# Side-chain substitutions in a minibinder against a bacterial MaoC-like domain-containing protein

Target sequence: MTVLTAPAELRATRQFDQETINRYADLVGDHNPIHVDEEFARSTPFGGTIAHGMLVLSLASNMLEKQFGDRWRASGKLKVRFKAPTKSGATVTAQASLKEGEQPADNKIATYRVECRNEQREVVIVGTAQVTL

Starting binder, 90 residues: MSEEGLSEEELVALKLLRKLHKIVSKALREGKEVELSANFEKGVFNVYIDGELKFSLNLNKPEEYLLFRVVIGSGEDEFMEKVAEALANQ

The predicted pose of the binder on its target:
Amino acid sequence: MTVLTAPAELRATRQFDQETINRYADLVGDHNPIHVDEEFARSTPFGGTIAHGMLVLSLASNMLEKQFGDRWRASGKLKVRFKAPTKSGATVTAQASLKEGEQPADNKIATYRVECRNEQREVVIVGTAQVTL
Amino acid sequence: MSEEGLSEEELVALKLLRKLHKIVSKALREGKEVELSANFEKGVFNVYIDGELKFSLNLNKPEEYLLFRVVIGSGEDEFMEKVAEALANQ
Repeated sequence: MTVLTAPAELRATRQFDQETINRYADLVGDHNPIHVDEEFARSTPFGGTIAHGMLVLSLASNMLEKQFGDRWRASGKLKVRFKAPTKSGATVTAQASLKEGEQPADNKIATYRVECRNEQREVVIVGTAQVTL
Repeated sequence: MSEEGLSEEELVALKLLRKLHKIVSKALREGKEVELSANFEKGVFNVYIDGELKFSLNLNKPEEYLLFRVVIGSGEDEFMEKVAEALANQ
């Protein structure tokens, strides 16, 4: 039996520009004006359009799947909460950091704290992820 | 919007995807707490709004598994590419 180690940190970054948001709106059928109507959104407290929460979450979930592949698809566990909106044009960084109980090699379960943060370091998504190595 | 080229299972998955987004987006606009949890081993995906279960998937069903792949898996999923192509070709 081969024991694999988990990276101490995972990171992925993406800009959520309006073109991306509009394309996502078409895909998922959610054209609420807060996402796609700049004139409407300008009048709200956000001052402009915002990305769909699920679109931003996909940055984190994709990061985990790309790192762990079949292990993620067989054993992955993810629990997240949405904390703040993501303005159109914002760059978001997803980061997963190993938690308490990280390696030794014998443990075989990697547990990560997951956060997505905008350019101002505000948390937009927070949670945990687990994968069996 | 044209959905030509999608199988029956893919059309059901697309309908569920849109329902999921409608539920989550509405809750977030209303300032409610939204929590998502997924467990591949148990085959369960759940959405809680203000602590109450509002959406759930049984990953043993092919169409629900397909949606789950989109939500938790790769953003370059084949299903997402097929939907995008169908929308672009109308």

The site on this MaoC-like protein combined a helical surface, including target Y24, L27, V28 and M54, with an exposed strand edge from target K77 to F82. The binder laid its helices against the former and paired its first strand with the latter. All structures here, and every gain, loss or lack of change, were computed rather than measured.

## The end of helix 1

Trial 1 made the substitution L28->E in binder helix 1, where leucine rested against target F82. Predicted affinity increased, and this variant became the baseline, the design on which further substitutions were made. The glutamate hydrogen-bonded to the backbone of target G53, suggesting that this spot had use for a polar group that leucine could not supply.

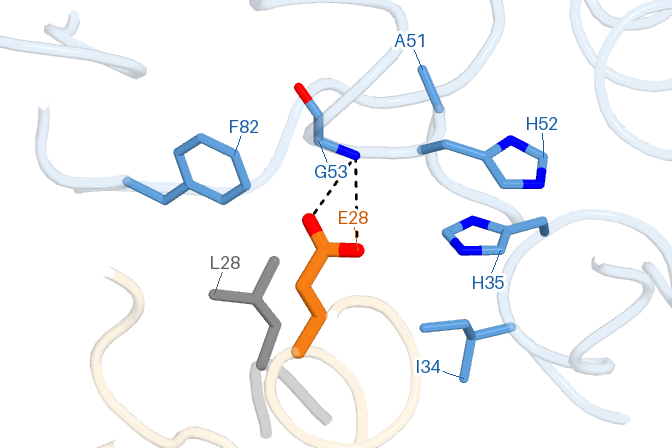
L28->E near target G53 and F82, with the old side chain gray, the new one orange and target residues blue. Throughout, dashed lines are the polar contacts of just the one model drawn; the discussion ignores those that don't recur across predictions.

Trial 2 tested R29->M next door, where the arginine touched target I34 and F40. The score was essentially unchanged, so arginine stayed. Methionine reached the same residues, which probably needed only a long side chain, charged or not.

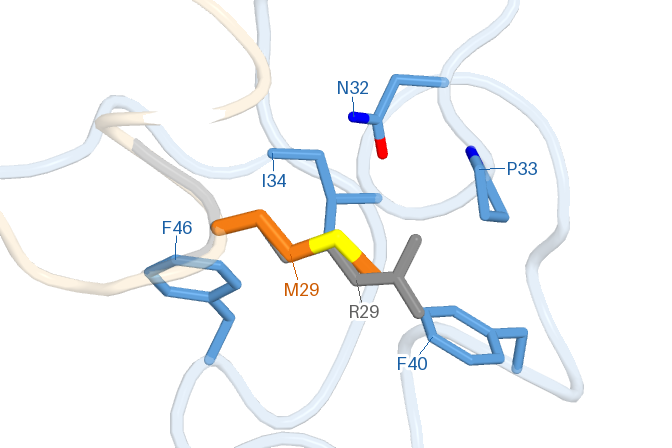
R29->M beside target I34 and F40.

## The loop after strand 1

Trial 3 introduced F40->M. Binder F40 lay against target W72, R73, S75 and G76, with a main-chain hydrogen bond to the last. By the model, binding was about as likely as before, and the baseline stood. Methionine kept the bond and all those neighbors but W72, so the aromatic ring seemed dispensable.

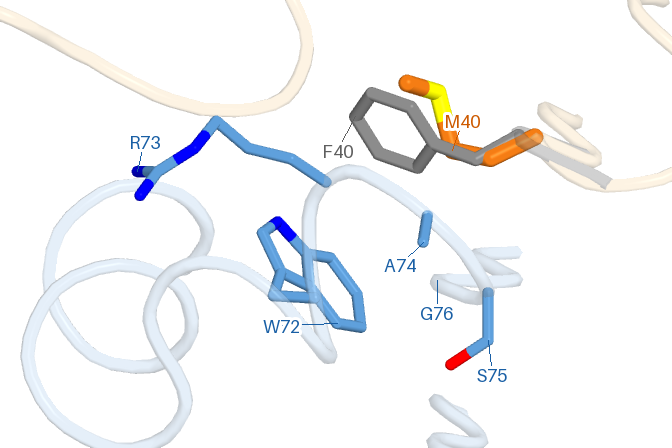
F40->M along target W72 to G76.

Trial 4 replaced the same phenylalanine, still beside target W72 to G76, with F40->K. This variant was superior by the score and became the baseline. The pose shifted, and the lysine paired its backbone with target A74. Binder L14 and L17 gained contact with target L27, and binder R18 bonded to the backbone of target D26, while binder H21 left target Y24 and M54. The benefit may have come from this overall reseating, since the lysine formed no salt bridge with the target.

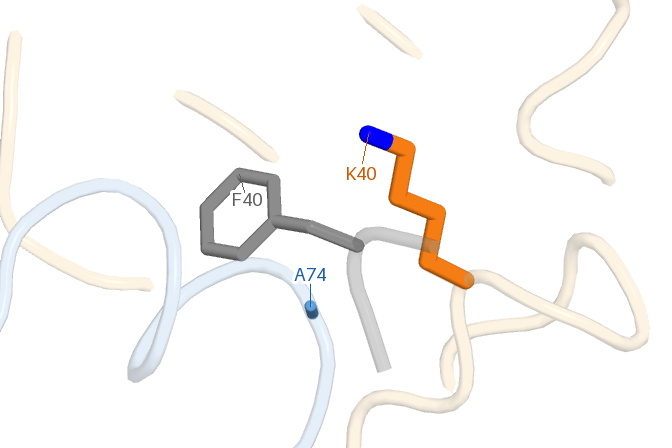
F40->K beside target A74, with the old binder laid onto the new pose.

## Around target M54 and the strand edge

Trial 5 made E28->S, where glutamate bonded to target G53 and touched target F82. Predicted affinity held steady, and glutamate was retained. Serine kept only the F82 contact, so the hydrogen bond appeared unnecessary in this pose.

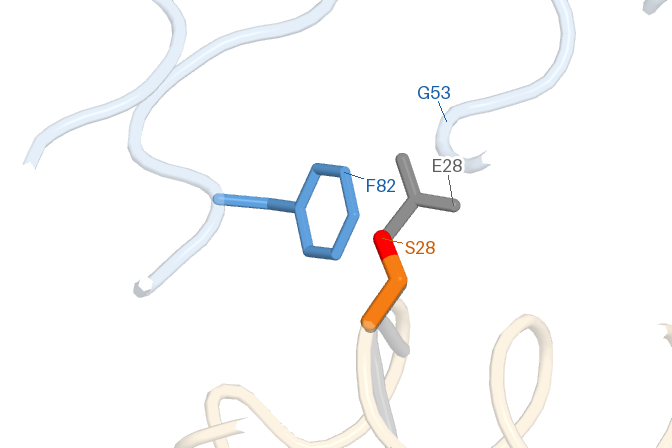
E28->S with target G53 and F82.

Trial 6 put a larger residue beside target G53 and F82 with E28->Y. It scored level with the baseline and was set aside. Tyrosine also touched F82 without the bond. Polarity may be what glutamate, serine and tyrosine usefully shared, although leucine was not retested after the pose shifted.

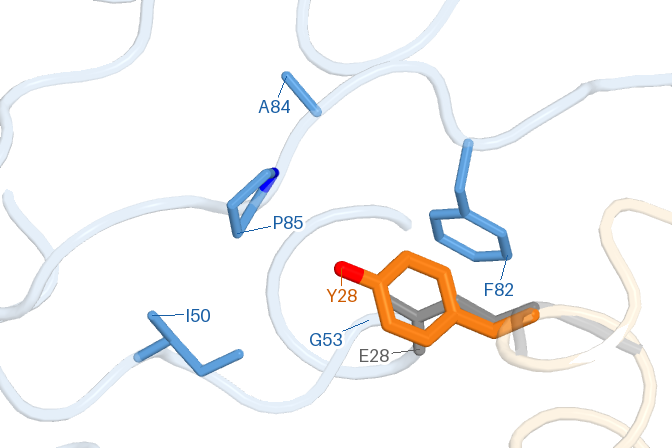
E28->Y among target I50, G53, F82 and P85.

In trial 7, L20->M altered a helix 1 leucine lying against target M54. The model found binding no more or less likely, so leucine remained. Methionine met the same partner, presumably offering equivalent hydrophobic cover.

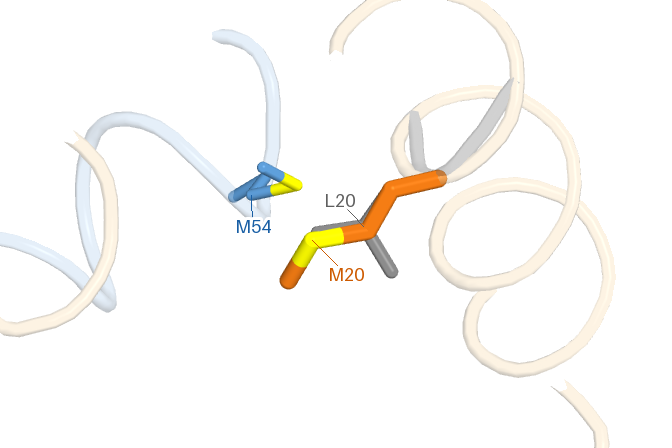
L20->M next to target M54.

Trial 8 placed L36->D in binder strand 1, at a residue paired through its backbone with target L78. Predicted affinity hardly moved, and the baseline was kept. The pairing survived, plausibly because it required no particular side chain. Elsewhere, binder helix 3 lost contacts with target Y24, L27 and S58, and the contacts do not explain why that carried no penalty.

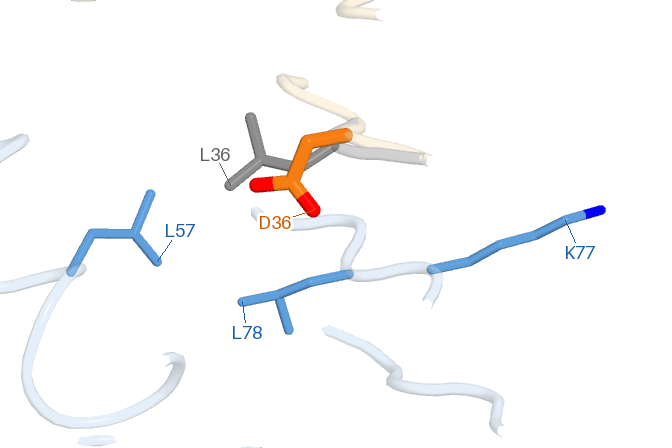
L36->D near target L57, K77 and L78.

Trial 9 tried V24->I in helix 1, where valine met target M54 and F82. The two designs were comparable by the score, and valine stayed. Isoleucine touched the same pair, its extra carbon apparently tolerated but of little use.

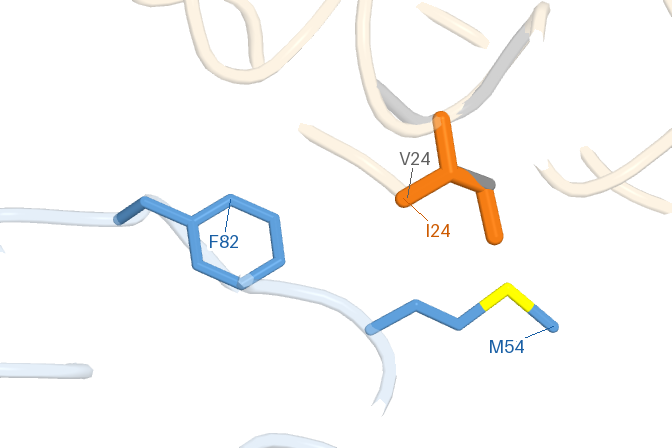
V24->I with target M54 and F82.

## Helix 3 and the target's helical surface

Trial 10 made E76->L in binder helix 3, where glutamate hydrogen-bonded to target S58. The result was more likely to bind, by the model, and was adopted as the baseline. Leucine settled against target Y24, and binder R69 gained a salt bridge to target E65. A nonpolar side chain probably suited the tyrosine ring and avoided the cost of partly shielding a charge from water.

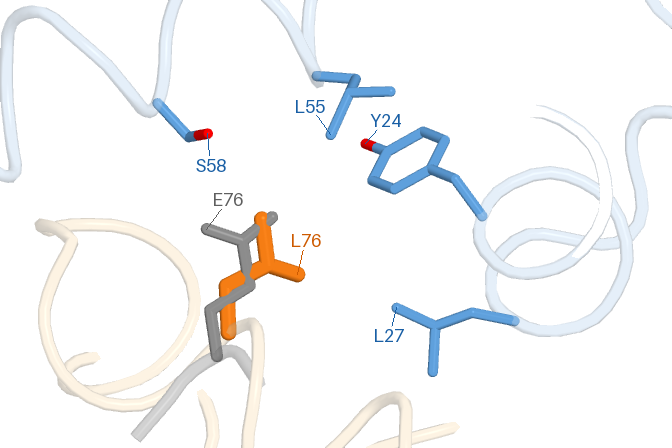
E76->L among target Y24, L27, L55 and S58.

## Either end of helix 1

Trial 11 brought E33->L to the loop after helix 1, where glutamate lay along target K79 and R81. There was no real change in predicted affinity, and the substitution was dropped. Leucine kept both neighbors and added target V80, perhaps trading a loose charge attraction for a little more nonpolar contact.

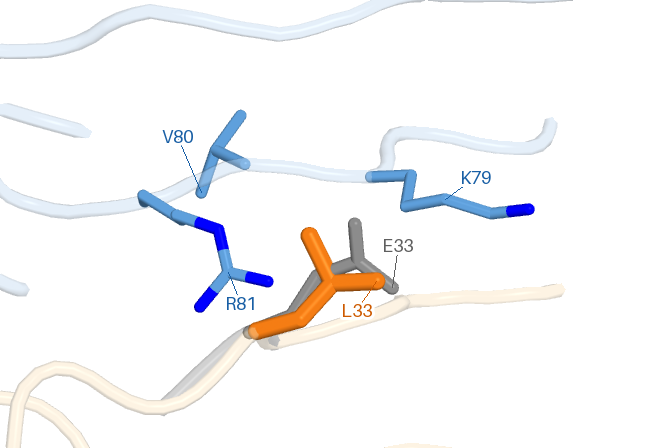
E33->L along target K79, V80 and R81.

Trial 12 used L14->V to shorten a helix 1 side chain touching target L27. The score was similar, leaving leucine in place. Valine only grazed L27, which suggests that this contact contributed little.

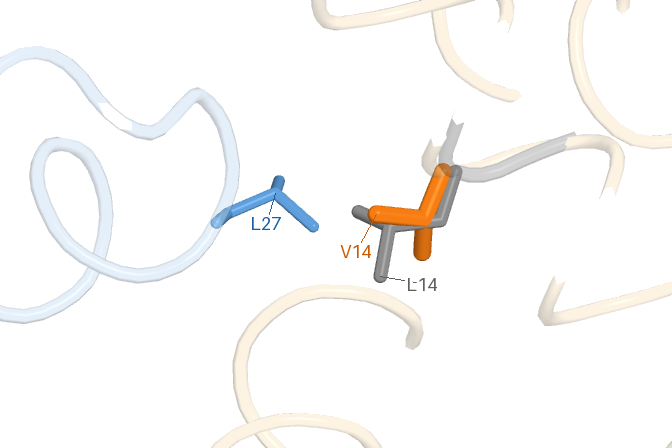
L14->V beside target L27.

## Helices 2 and 3

Trial 13 tested I72->Y in binder helix 2, where isoleucine leaned on target W72 and its backbone bonded to target S61. Modelled binding was about equally likely, and the baseline held. Tyrosine kept the W72 contact and hydrogen-bonded to the target backbone at G76, K77 and L78. However, the S61 bond disappeared, as did the bonds from binder R69 and S74 to target E65, so gains and losses may have cancelled.

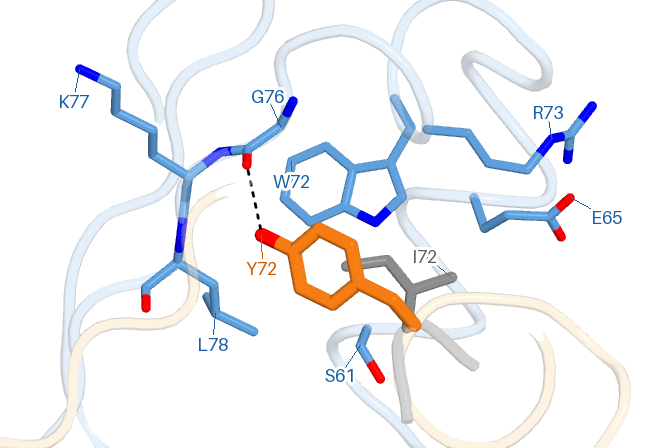
I72->Y with target S61, E65, W72 and G76 to L78.

Trial 14 made S74->N at the start of helix 3, where serine bonded to target E65 through both backbone and side chain. Predicted affinity stayed much the same, and serine was kept. Asparagine still touched E65, but those bonds and the salt bridge from binder R69 were gone. Competition from water may have made them worth little.

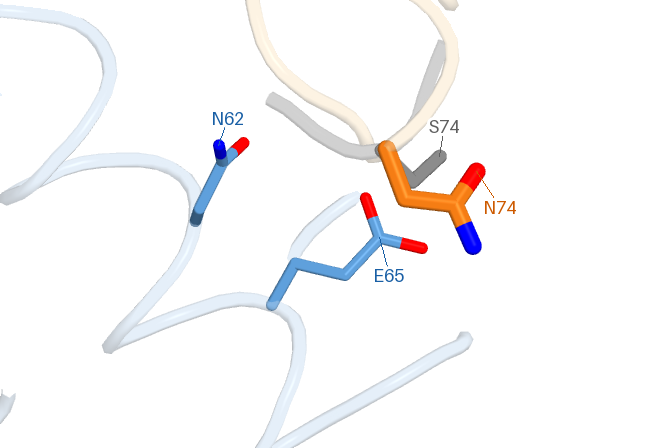
S74->N near target N62 and E65.

Farther along helix 3, trial 15 applied A84->V to an alanine touching target R23. The variant was neither superior nor inferior by the score and was not carried forward. Valine found no additional partner, which likely explains why its bulk added nothing.

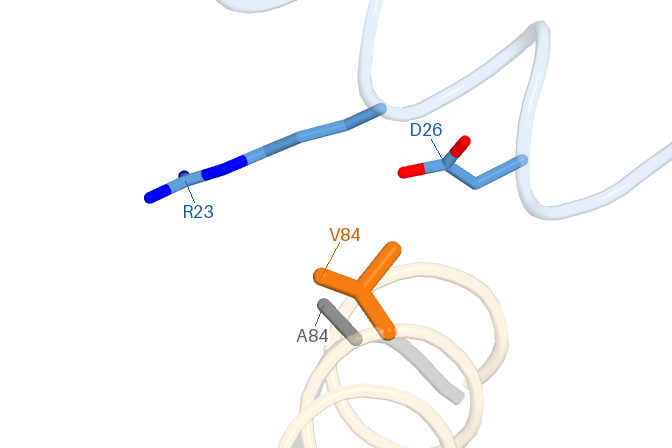
A84->V near target R23 and D26.

## The loop before strand 1

Trial 16 introduced G31->A at a binder glycine whose backbone hydrogen-bonded to target R81. The computed likelihood of binding was about unchanged, so glycine remained. Alanine preserved the bond, suggesting that the loop could manage without glycine's flexibility.

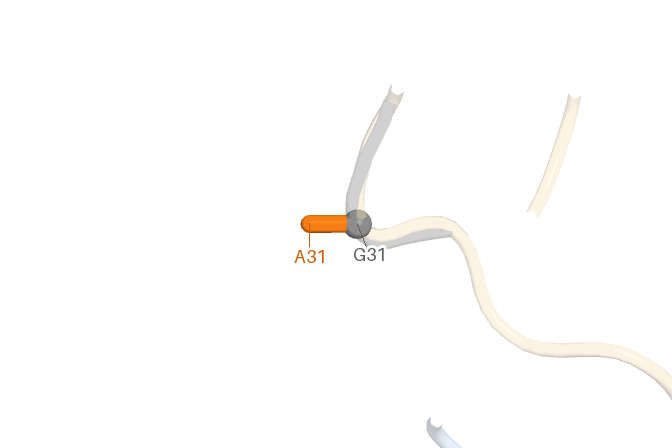
G31->A, with no target residue close enough to be drawn.

Trial 17 offered the same R81-bonded glycine a longer replacement, G31->Q. This also tied with the baseline, which was retained. Glutamine made just the backbone bond, its side chain probably pointing away from the target.

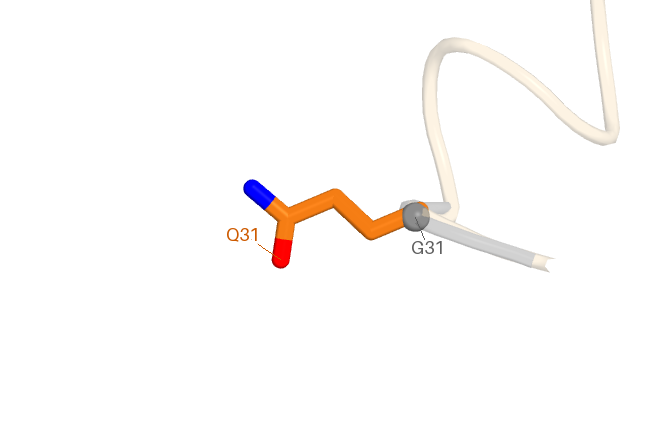
G31->Q, with no target residue near enough to show.

## Helix 2 against target W72

Trial 18 tried I72->L at the isoleucine that touched target W72 and bonded to target S61. Predicted affinity was effectively flat, and isoleucine stayed. Leucine remained against W72, and its backbone bond moved to that residue. As with tyrosine, covering the tryptophan seemed to be enough.

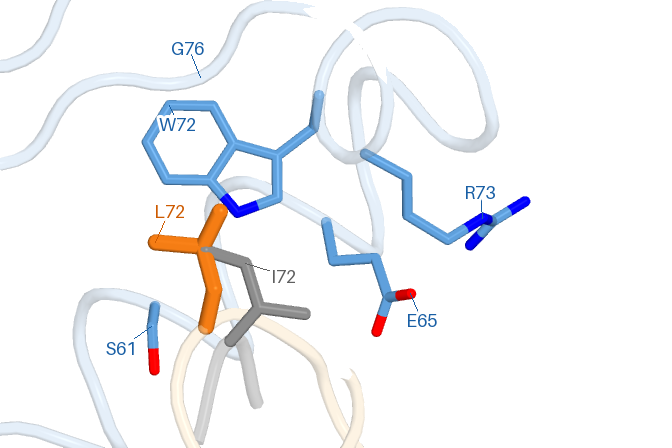
I72->L with target S61, W72 and R73.

## What the target wants from a binder

The best design carried L28->E, F40->K and E76->L. It was far superior to the start by the score, and its interface was predicted with confidence.

Final binder: MSEEGLSEEELVALKLLRKLHKIVSKAEREGKEVELSANKEKGVFNVYIDGELKFSLNLNKPEEYLLFRVVIGSGLDEFMEKVAEALANQ

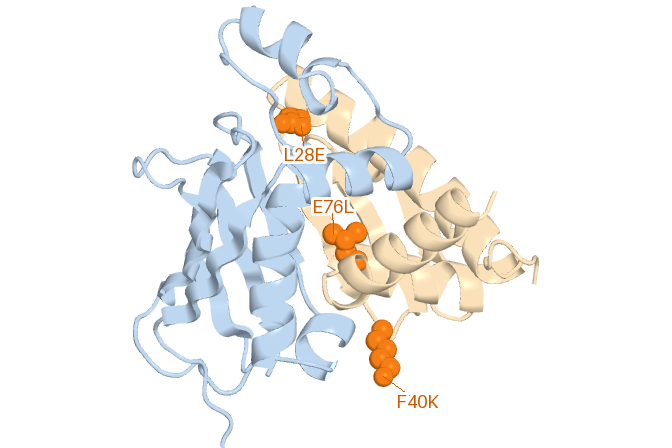
The final complex, with the target pale blue, the binder pale orange and side chains that differ from the start as orange spheres.

The predictions favor hydrophobic cover for the target's helical surface. Binder L17, F79, M80 and V83 gathered around target L27, binder L20, V24 and V71 covered target M54, and binder I72 met target W72. Alongside these, binder V34, L36, A38 and K40 paired their backbones with target V80, L78, G76 and A74, a register two residues away from the starting one.

The clearest modelled preferences were for leucine over glutamate at binder position 76, facing target Y24, and for lysine over phenylalanine or methionine at binder position 40. At binder position 28, glutamate was favored over leucine, with serine and tyrosine comparable to glutamate in the shifted pose.

The choices to avoid, by these predictions, are therefore glutamate at binder position 76 and the purely hydrophobic residues tried at 28 and 40. Conservative hydrophobic swaps and new side chains at the backbone-bonded binder positions 31 and 36 offered no predicted gain, and neither did new hydrogen bonds that came at the expense of existing ones.